The starting design was a nanobody set against an Mth938-like domain-containing protein from a Gammaproteobacteria bacterium.

Target: MKMALDDTGGRNVITAYEPGRVTVRERVFERSVIILPTTLHADWRVTDTRALRASDFGPLLEKPPEVVILGSGDAQLFPNPSVMTTLMDLGVGIEVMDNAAACRTYNILLAEDRHVALALIFAADAESIDPGP

Starting nanobody: QVQLQESGGGLVQPGGSLRLSCAASGDINSRTRMGWYRQAPGHQRELVAVKGYRDGTFYTESVKGRFTISRDNARKMVYLQMNSLKPEDTAVYYCNAIPRSGSSTYRDPEDYWGQGTQVTVSS

A model of the two together, with the target as the first chain:
């Protein structure tokens, strides 16, 4: 059974954050994710802020928010300036901060009934296959 | 209020070309986001292309390299040049406008839509 987040209840509030892990309402995400008030995109494949491209924000362009709050990981790290100028040109404001601050800022704007998106980048784990216990 | 009027749809053979036009009237300014969406039978409406107020553009993956969006702010027009058309491009195409307020408030943008123009690519 697939779970749909649109129209199933309240809006996507961040209920917990710690390095590498965000909880949206009752769901936990440990990989990069785009969160909107009533939908989310858990298949967002960005793991490095410096490699970010404007096209990576394609999911937002269907119904664009006024602003995306970009969490760049454990510390603020700005993407290539061309990404920021392209998003602004397409009508999407962008603010960059660390993930913890991004979660707090998103929750404040959500509580003010704003059309805001939260984009959180988690670095890819070094996926060493467990060599065994 | 904003009113949008599409034209230029029609029947075309695979590999052919069409140019869609959208005339906007009403409260439109240079910061209005303009775009094209399409809806095929049995599918949800999907974004095709967006033109920013400067050089920014976005295209859905299936049309990159084949479609070109452009706008003429003085005439309040937006265009979609569609080349190398395929049967899967068959859909009703809609012009969309999202004006931005001059204020700094963050809220859901108002959407404006045209009536749509049918594009049919017969194999």
């Amino acid at each position: 059974m697939k779970m749909a987040l649109d129209d199933t209840g309240g809006r996507n509030v961040i209920t917990a954050y710690e390095p590498g892990r965000v909880t949206v309402r009752e769901r936990v995400f440990e990989r990069s994710v785009i969160i909107l008030p009533t939908t989310l995109h858990a298949d967002w494949r960005v793991t490095d802020t410096r490699a970010l491209r404007a096209s990576d924000f394609g999911p937002l362009l269907e119904k664009p928010p006024e602003v995306v709050i970009l969490g760049s990981g454990d510390a603020q790290l700005f993407p290539n300036p061309s990404v920021m100028t392209t998003l602004m040109d397409l009508g999407v404001g962008i603010e960059v901060m660390d993930n913890a601050a991004a979660c707090r800022t998103y929750n404040i704007l959500l509580a003010e009934d704003r059309h805001v998106a939260l984009a959180l980048i988690f670095a890819a784990d070094a996926e060493s296959i467990d060599p065994g216990p | 209020q904003v009113q949008l009027q599409e034209s230029g749809g029609g029947l075309v053979q695979p590999g052919g070309s069409l140019r869609l036009s959208c005339a906007a009237s009403g409260d439109i300014n240079s910061r209005t986001r303009m775009g094209w969406y399409r809806q095929a039978p049995g599918h949800q409406r999907e974004l095709v292309a967006v033109k920013g107020y400067r050089d920014g553009t976005f295209y859905t993956e299936s049309v990159k390299g084949r479609f070109t969006i452009s706008r003429d702010n003085a005439r309040k027009m937006v265009y979609l040049q569609m080349n190398s058309l395929k049967p899967e491009d068959t859909a009703v195409y809609y012009c969309n406008a999202i004006p931005r307020s001059g204020s700094s408030t963050y809220r859901d943008p108002e959407d404006y839509w045209g009536q749509g123009t049918q594009v049919t690519v017969s194999s």

Numbering runs sequentially along each chain, without an antibody scheme. All structures and binding effects here were computed, and none was tested experimentally.

The binder's CDR2 backbone, from Y53 to G56, hydrogen-bonded to target D89. Framework residues Y37 and L47 held target E62, while binder F58 lay against target G58 and L61. From CDR1, R33 bonded to the backbone of target L61, and CDR3 touched target P64 and H115.

## Mutant 1: D55S

Carrying D55S, the binder was predicted to be weaker than the baseline, our best design so far. D55 had bonded to target D89 through its backbone, and the mutant had no reliable pose. Serine keeps that backbone, so perhaps the aspartate side chain helped shape the loop.

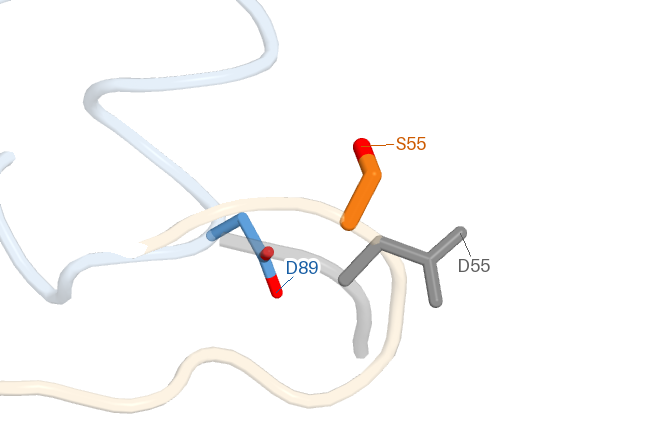
D55S near target D89, with the old side chain gray, the new one orange and the target blue. Dashes in these pictures mark polar contacts in a single prediction; the text goes by what most predictions agree on, which may be fewer bonds.

## Mutant 2: G52I+Y53R

So, G52I+Y53R versus the baseline: the mutant was predicted to bind far more weakly. G52 had grazed target D89 and L90, and Y53 had rested on D89. No convincing pose remained. Isoleucine may have crowded the glycine's space, though the arginine could also have contributed.

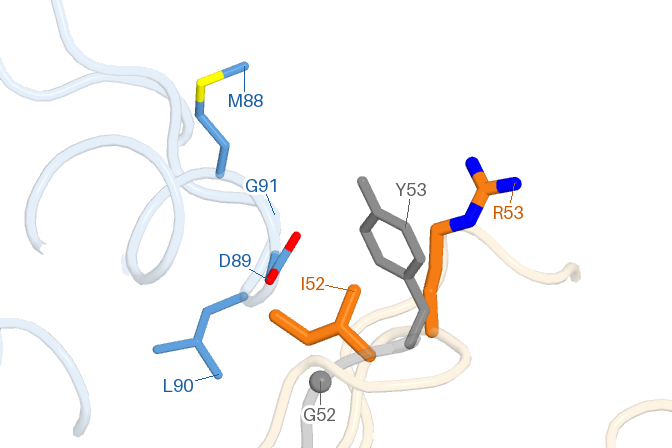
G52I+Y53R with target M88, D89, L90 and G91.

## Mutant 3: T105F

Modeling T105F suggested essentially unchanged binding. This CDR3 threonine had no consistent partner, and phenylalanine only brushed target E66, probably burying too little surface to matter.

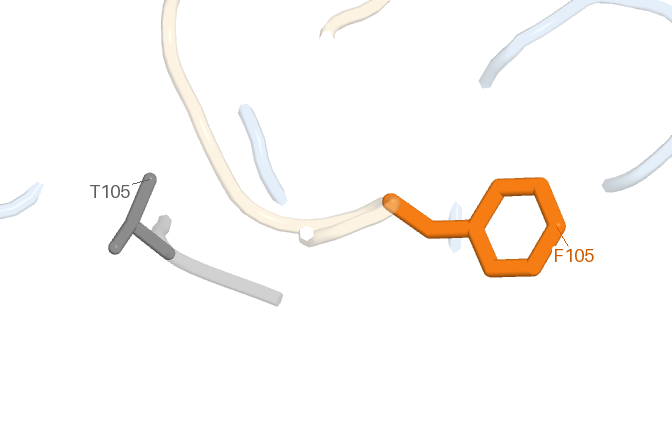
T105F, with the old binder laid onto the new pose and no target residue close enough to draw.

## Mutant 4: Y53K+D55R

With Y53K+D55R, the binder was expected to be much weaker. Both positions had offered backbone bonds to target D89, and the mutant could not be placed with confidence. Positive charges might seem suited to an aspartate, but this grip ran through the backbone and may have depended more on loop shape.

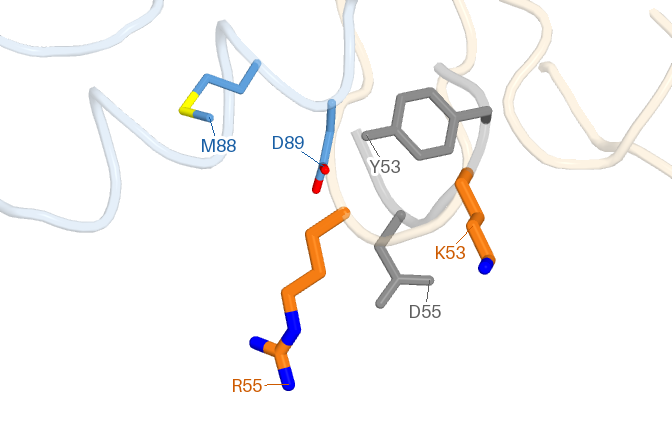
Y53K+D55R with target M88 and D89.

## Mutant 5: R54T+T57M

Against the baseline, R54T+T57M was predicted to bind tighter. T54 kept the backbone bond to target D89 and added one from its hydroxyl, while M57, like the threonine before it, only skimmed target L90. Binder Y53 gained a backbone-to-backbone bond with D89 and contact with target G91. The short hydroxyl is a plausible explanation, but neither substitution was tested alone. Both were carried forward.

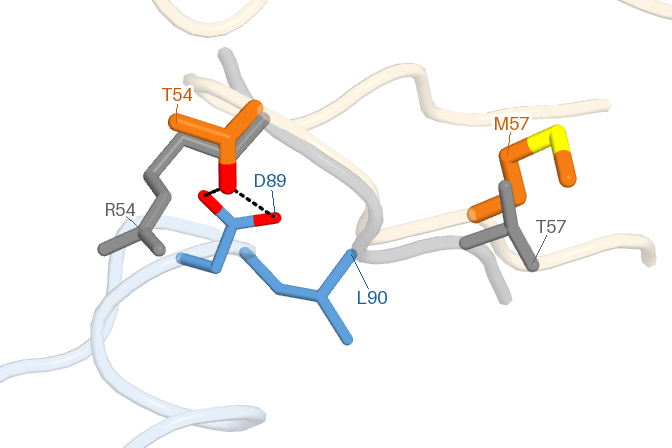
R54T+T57M with target D89 and L90.

## Mutant 6: G52D+G56D

The calculation for G52D+G56D suggested far poorer binding. Both glycines had sat by target D89, with G56 bonding to it, and the mutant found no dependable pose. The new carboxylates may have repelled D89 or strained a turn that needed glycine.

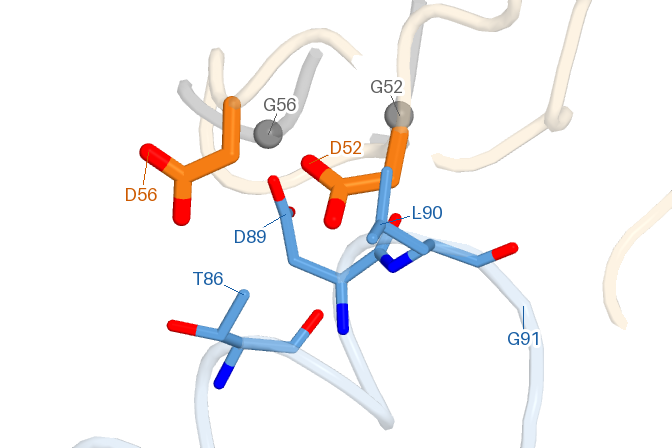
G52D+G56D laid onto the earlier pose, with target T86, D89, L90 and G91.

## Mutant 7: G52L+Y53R+F58Y+R100G

Carrying G52L+Y53R+F58Y+R100G, the binder was probably much weaker. Previously, binder Y53 had covered target M88, D89 and G91, F58 had leaned on L61, and R100 in CDR3 had grazed M88. Now the pose was uncertain. Bulk at 52 was again a suspect, but the substitutions could not be separated.

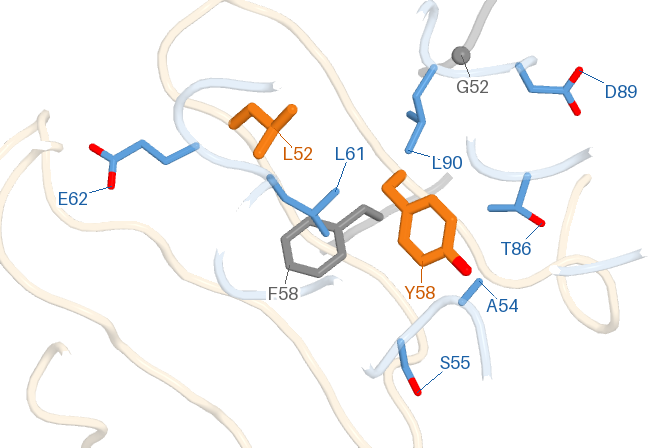
G52L and F58Y with target A54, S55, L61, E62, T86, D89 and L90.

## Mutant 8: R33L+G56D+Y106D+R107L

Next, R33L+G56D+Y106D+R107L versus the baseline: predicted binding fell sharply. R33 had bonded to the backbones of target L61 and L90, which leucine's side chain cannot do. G56 had held target D89, and CDR3's Y106 and R107 had lain by target R114. With no trustworthy pose, the cause stayed open.

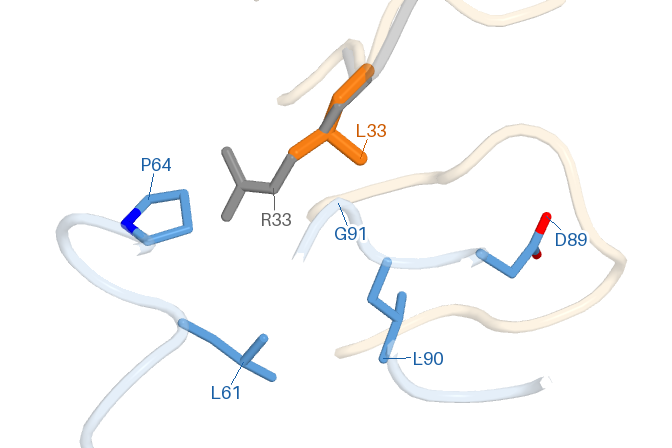
R33L laid onto the earlier pose, with target L61, P64, D89, L90 and G91.

## Mutant 9: G52L+Y53R+D55V+F58P

Modeling G52L+Y53R+D55V+F58P pointed to much poorer binding. These CDR2 positions had spanned target D89 to L61, and no clear pose survived. Proline removed an aromatic ring and, along with the changes at 52 and 55, may have distorted the loop.

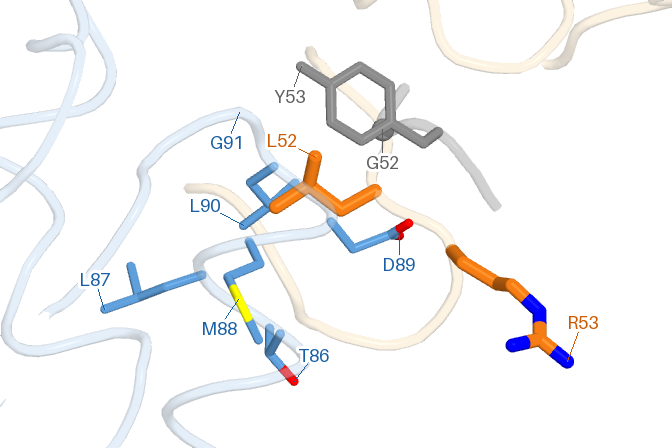
G52L and Y53R laid onto the earlier pose, with target T86 through G91.

## Mutant 10: R33Y+G52L+Y53R+D55F

With R33Y+G52L+Y53R+D55F, the binder was expected to be far weaker. The arginine bridging target L61 and L90 was replaced, along with much of the loop around target D89, and the model settled on no firm pose. Lost bonds and crowding were both plausible.

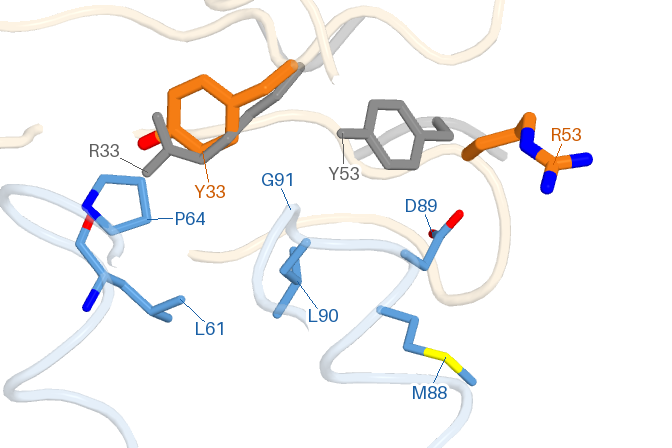
R33Y and Y53R laid onto the earlier pose, with target L61, P64 and M88 through G91.

## Mutant 11: F58Y

So, F58Y versus the baseline: the mutant was predicted to bind tighter. Phenylalanine had rested on target L61, whereas tyrosine also reached target G58 and L90, although binder D108 lost contact with target H115. No new hydrogen bond appeared, so a better fit between the helices seemed likelier. F58Y joined the baseline, having evidently been masked by its companions in mutant 7.

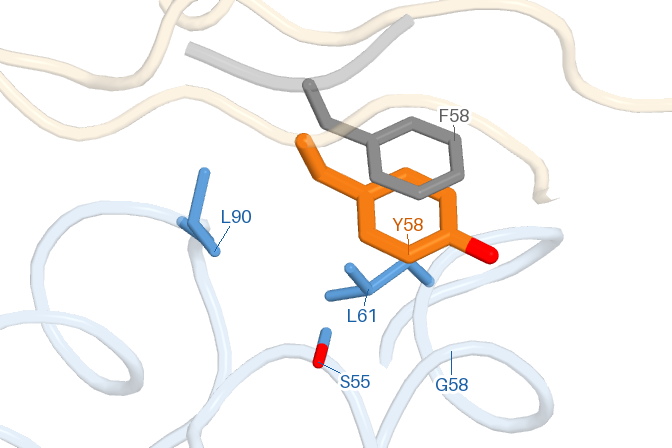
F58Y with target S55, G58, L61 and L90.

## Mutant 12: Y53K

The calculation for Y53K suggested about the same binding. Lysine gave up the ring's contacts with target D89 and G91 and the backbone-to-backbone bond, but its backbone still bonded to D89. Meanwhile, binder R33 replaced Y58 against target L90. The ring seemed dispensable, which implicated D55R in mutant 4, albeit on an older baseline. We kept tyrosine.

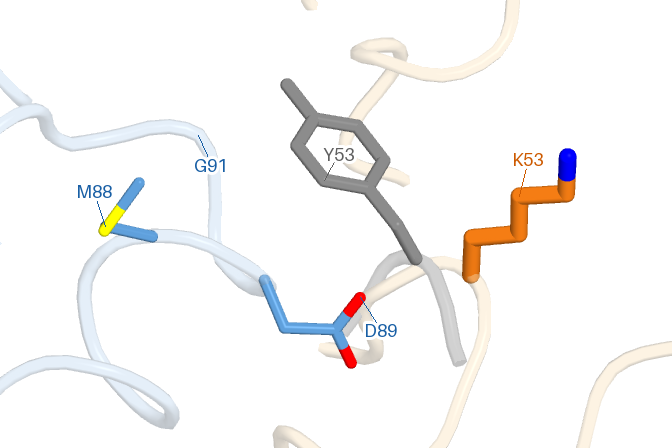
Y53K with target M88, D89 and G91.

## Mutant 13: G52Y+Y53L+D55N+R100E

Carrying G52Y+Y53L+D55N+R100E, the binder was predicted to be much weaker. The CDR2 residues had surrounded target D89, and R100 had just reached target G91. No credible pose emerged, as in every mutant that replaced G52, though always alongside other substitutions.

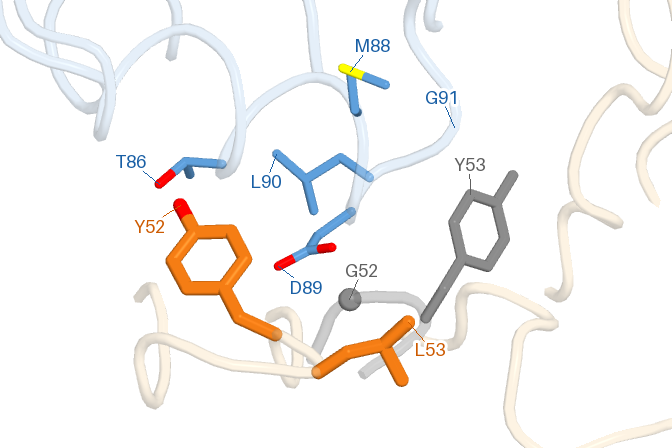
G52Y and Y53L with target T86 and M88 through G91.

## Mutant 14: I98L+T105F+R107G+D108P

Against the baseline, I98L+T105F+R107G+D108P was predicted to bind tighter. Within CDR3, L98 kept isoleucine's contact with target P64. Where D108 had grazed target K63, proline sat against target E66, which the previously unengaged positions 105 and 107 now brushed.

The pose shifted: binder R100 bonded to the E66 backbone and R33 settled against target L90. Binder V50 left L90, and Y53 lost its packing and backbone-to-backbone bond with D89. Glycine and proline may have reshaped CDR3, but no single substitution could be credited. All were carried forward.

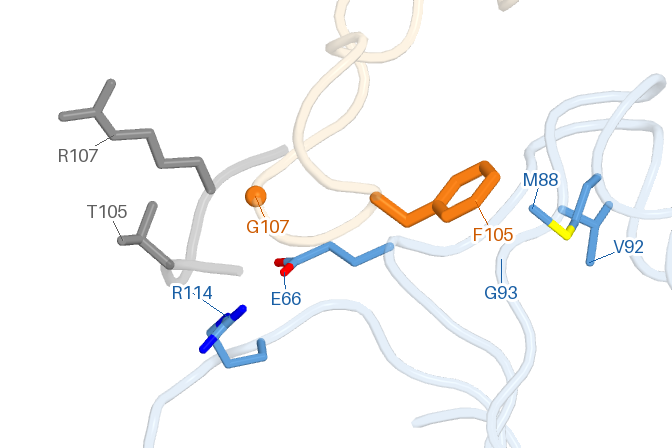
T105F and R107G, with the old binder laid onto the new pose, near target E66, M88, V92, G93 and R114.

## Mutant 15: R100H

Modeling R100H suggested poorer binding. Arginine had bonded to the backbones of target E66 and G91, while histidine merely rested on G91, presumably too short to bridge them. The baseline kept R100.

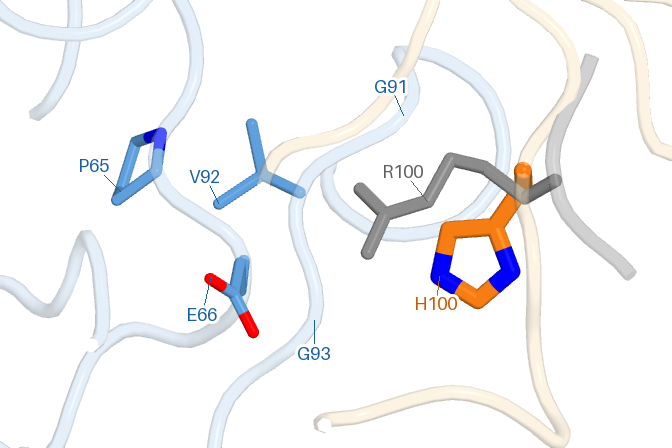
R100H with target P65, E66, G91, V92 and G93.

## The design and its target

The best design was mutant 14, carrying R54T+T57M+F58Y+I98L+T105F+R107G+D108P. It had a confidently modeled interface and was predicted to bind far better than the start.

Final nanobody: QVQLQESGGGLVQPGGSLRLSCAASGDINSRTRMGWYRQAPGHQRELVAVKGYTDGMYYTESVKGRFTISRDNARKMVYLQMNSLKPEDTAVYYCNALPRSGSSFYGPPEDYWGQGTQVTVSS

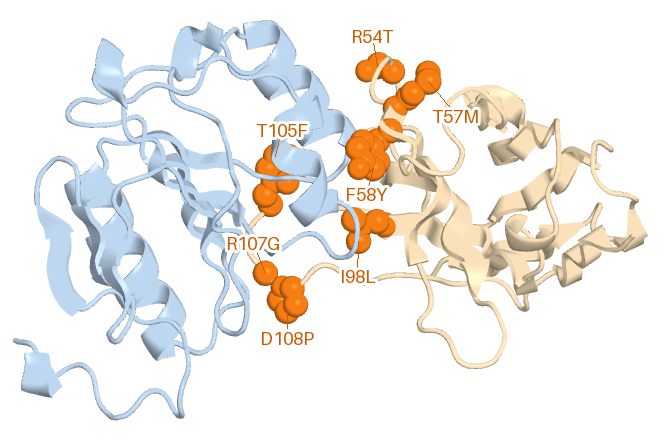
The final complex, target pale blue and binder pale orange, with changed side chains as orange spheres.

The predictions favored a CDR2 whose backbone cradled target D89, retaining G52, D55 and G56, with a small hydroxyl at 54 as a likely aid. Position 53 tolerated lysine, and 58 preferred tyrosine to phenylalanine against target G58 and L61.

Long hydrogen-bond donors suited the target's exposed backbone: binder R33 reached L61 and L90, and R100 reached E66 and G91, though only R100 was tested alone. Binder Y37 and L47, never varied, held target E62. Nonpolar L98 met target P64, and binder prolines 108 and 109 met E66.

The predictions argued against replacing D55 or shortening R100 and, from combined substitutions only, against bulk or negative charge at the CDR2 glycines.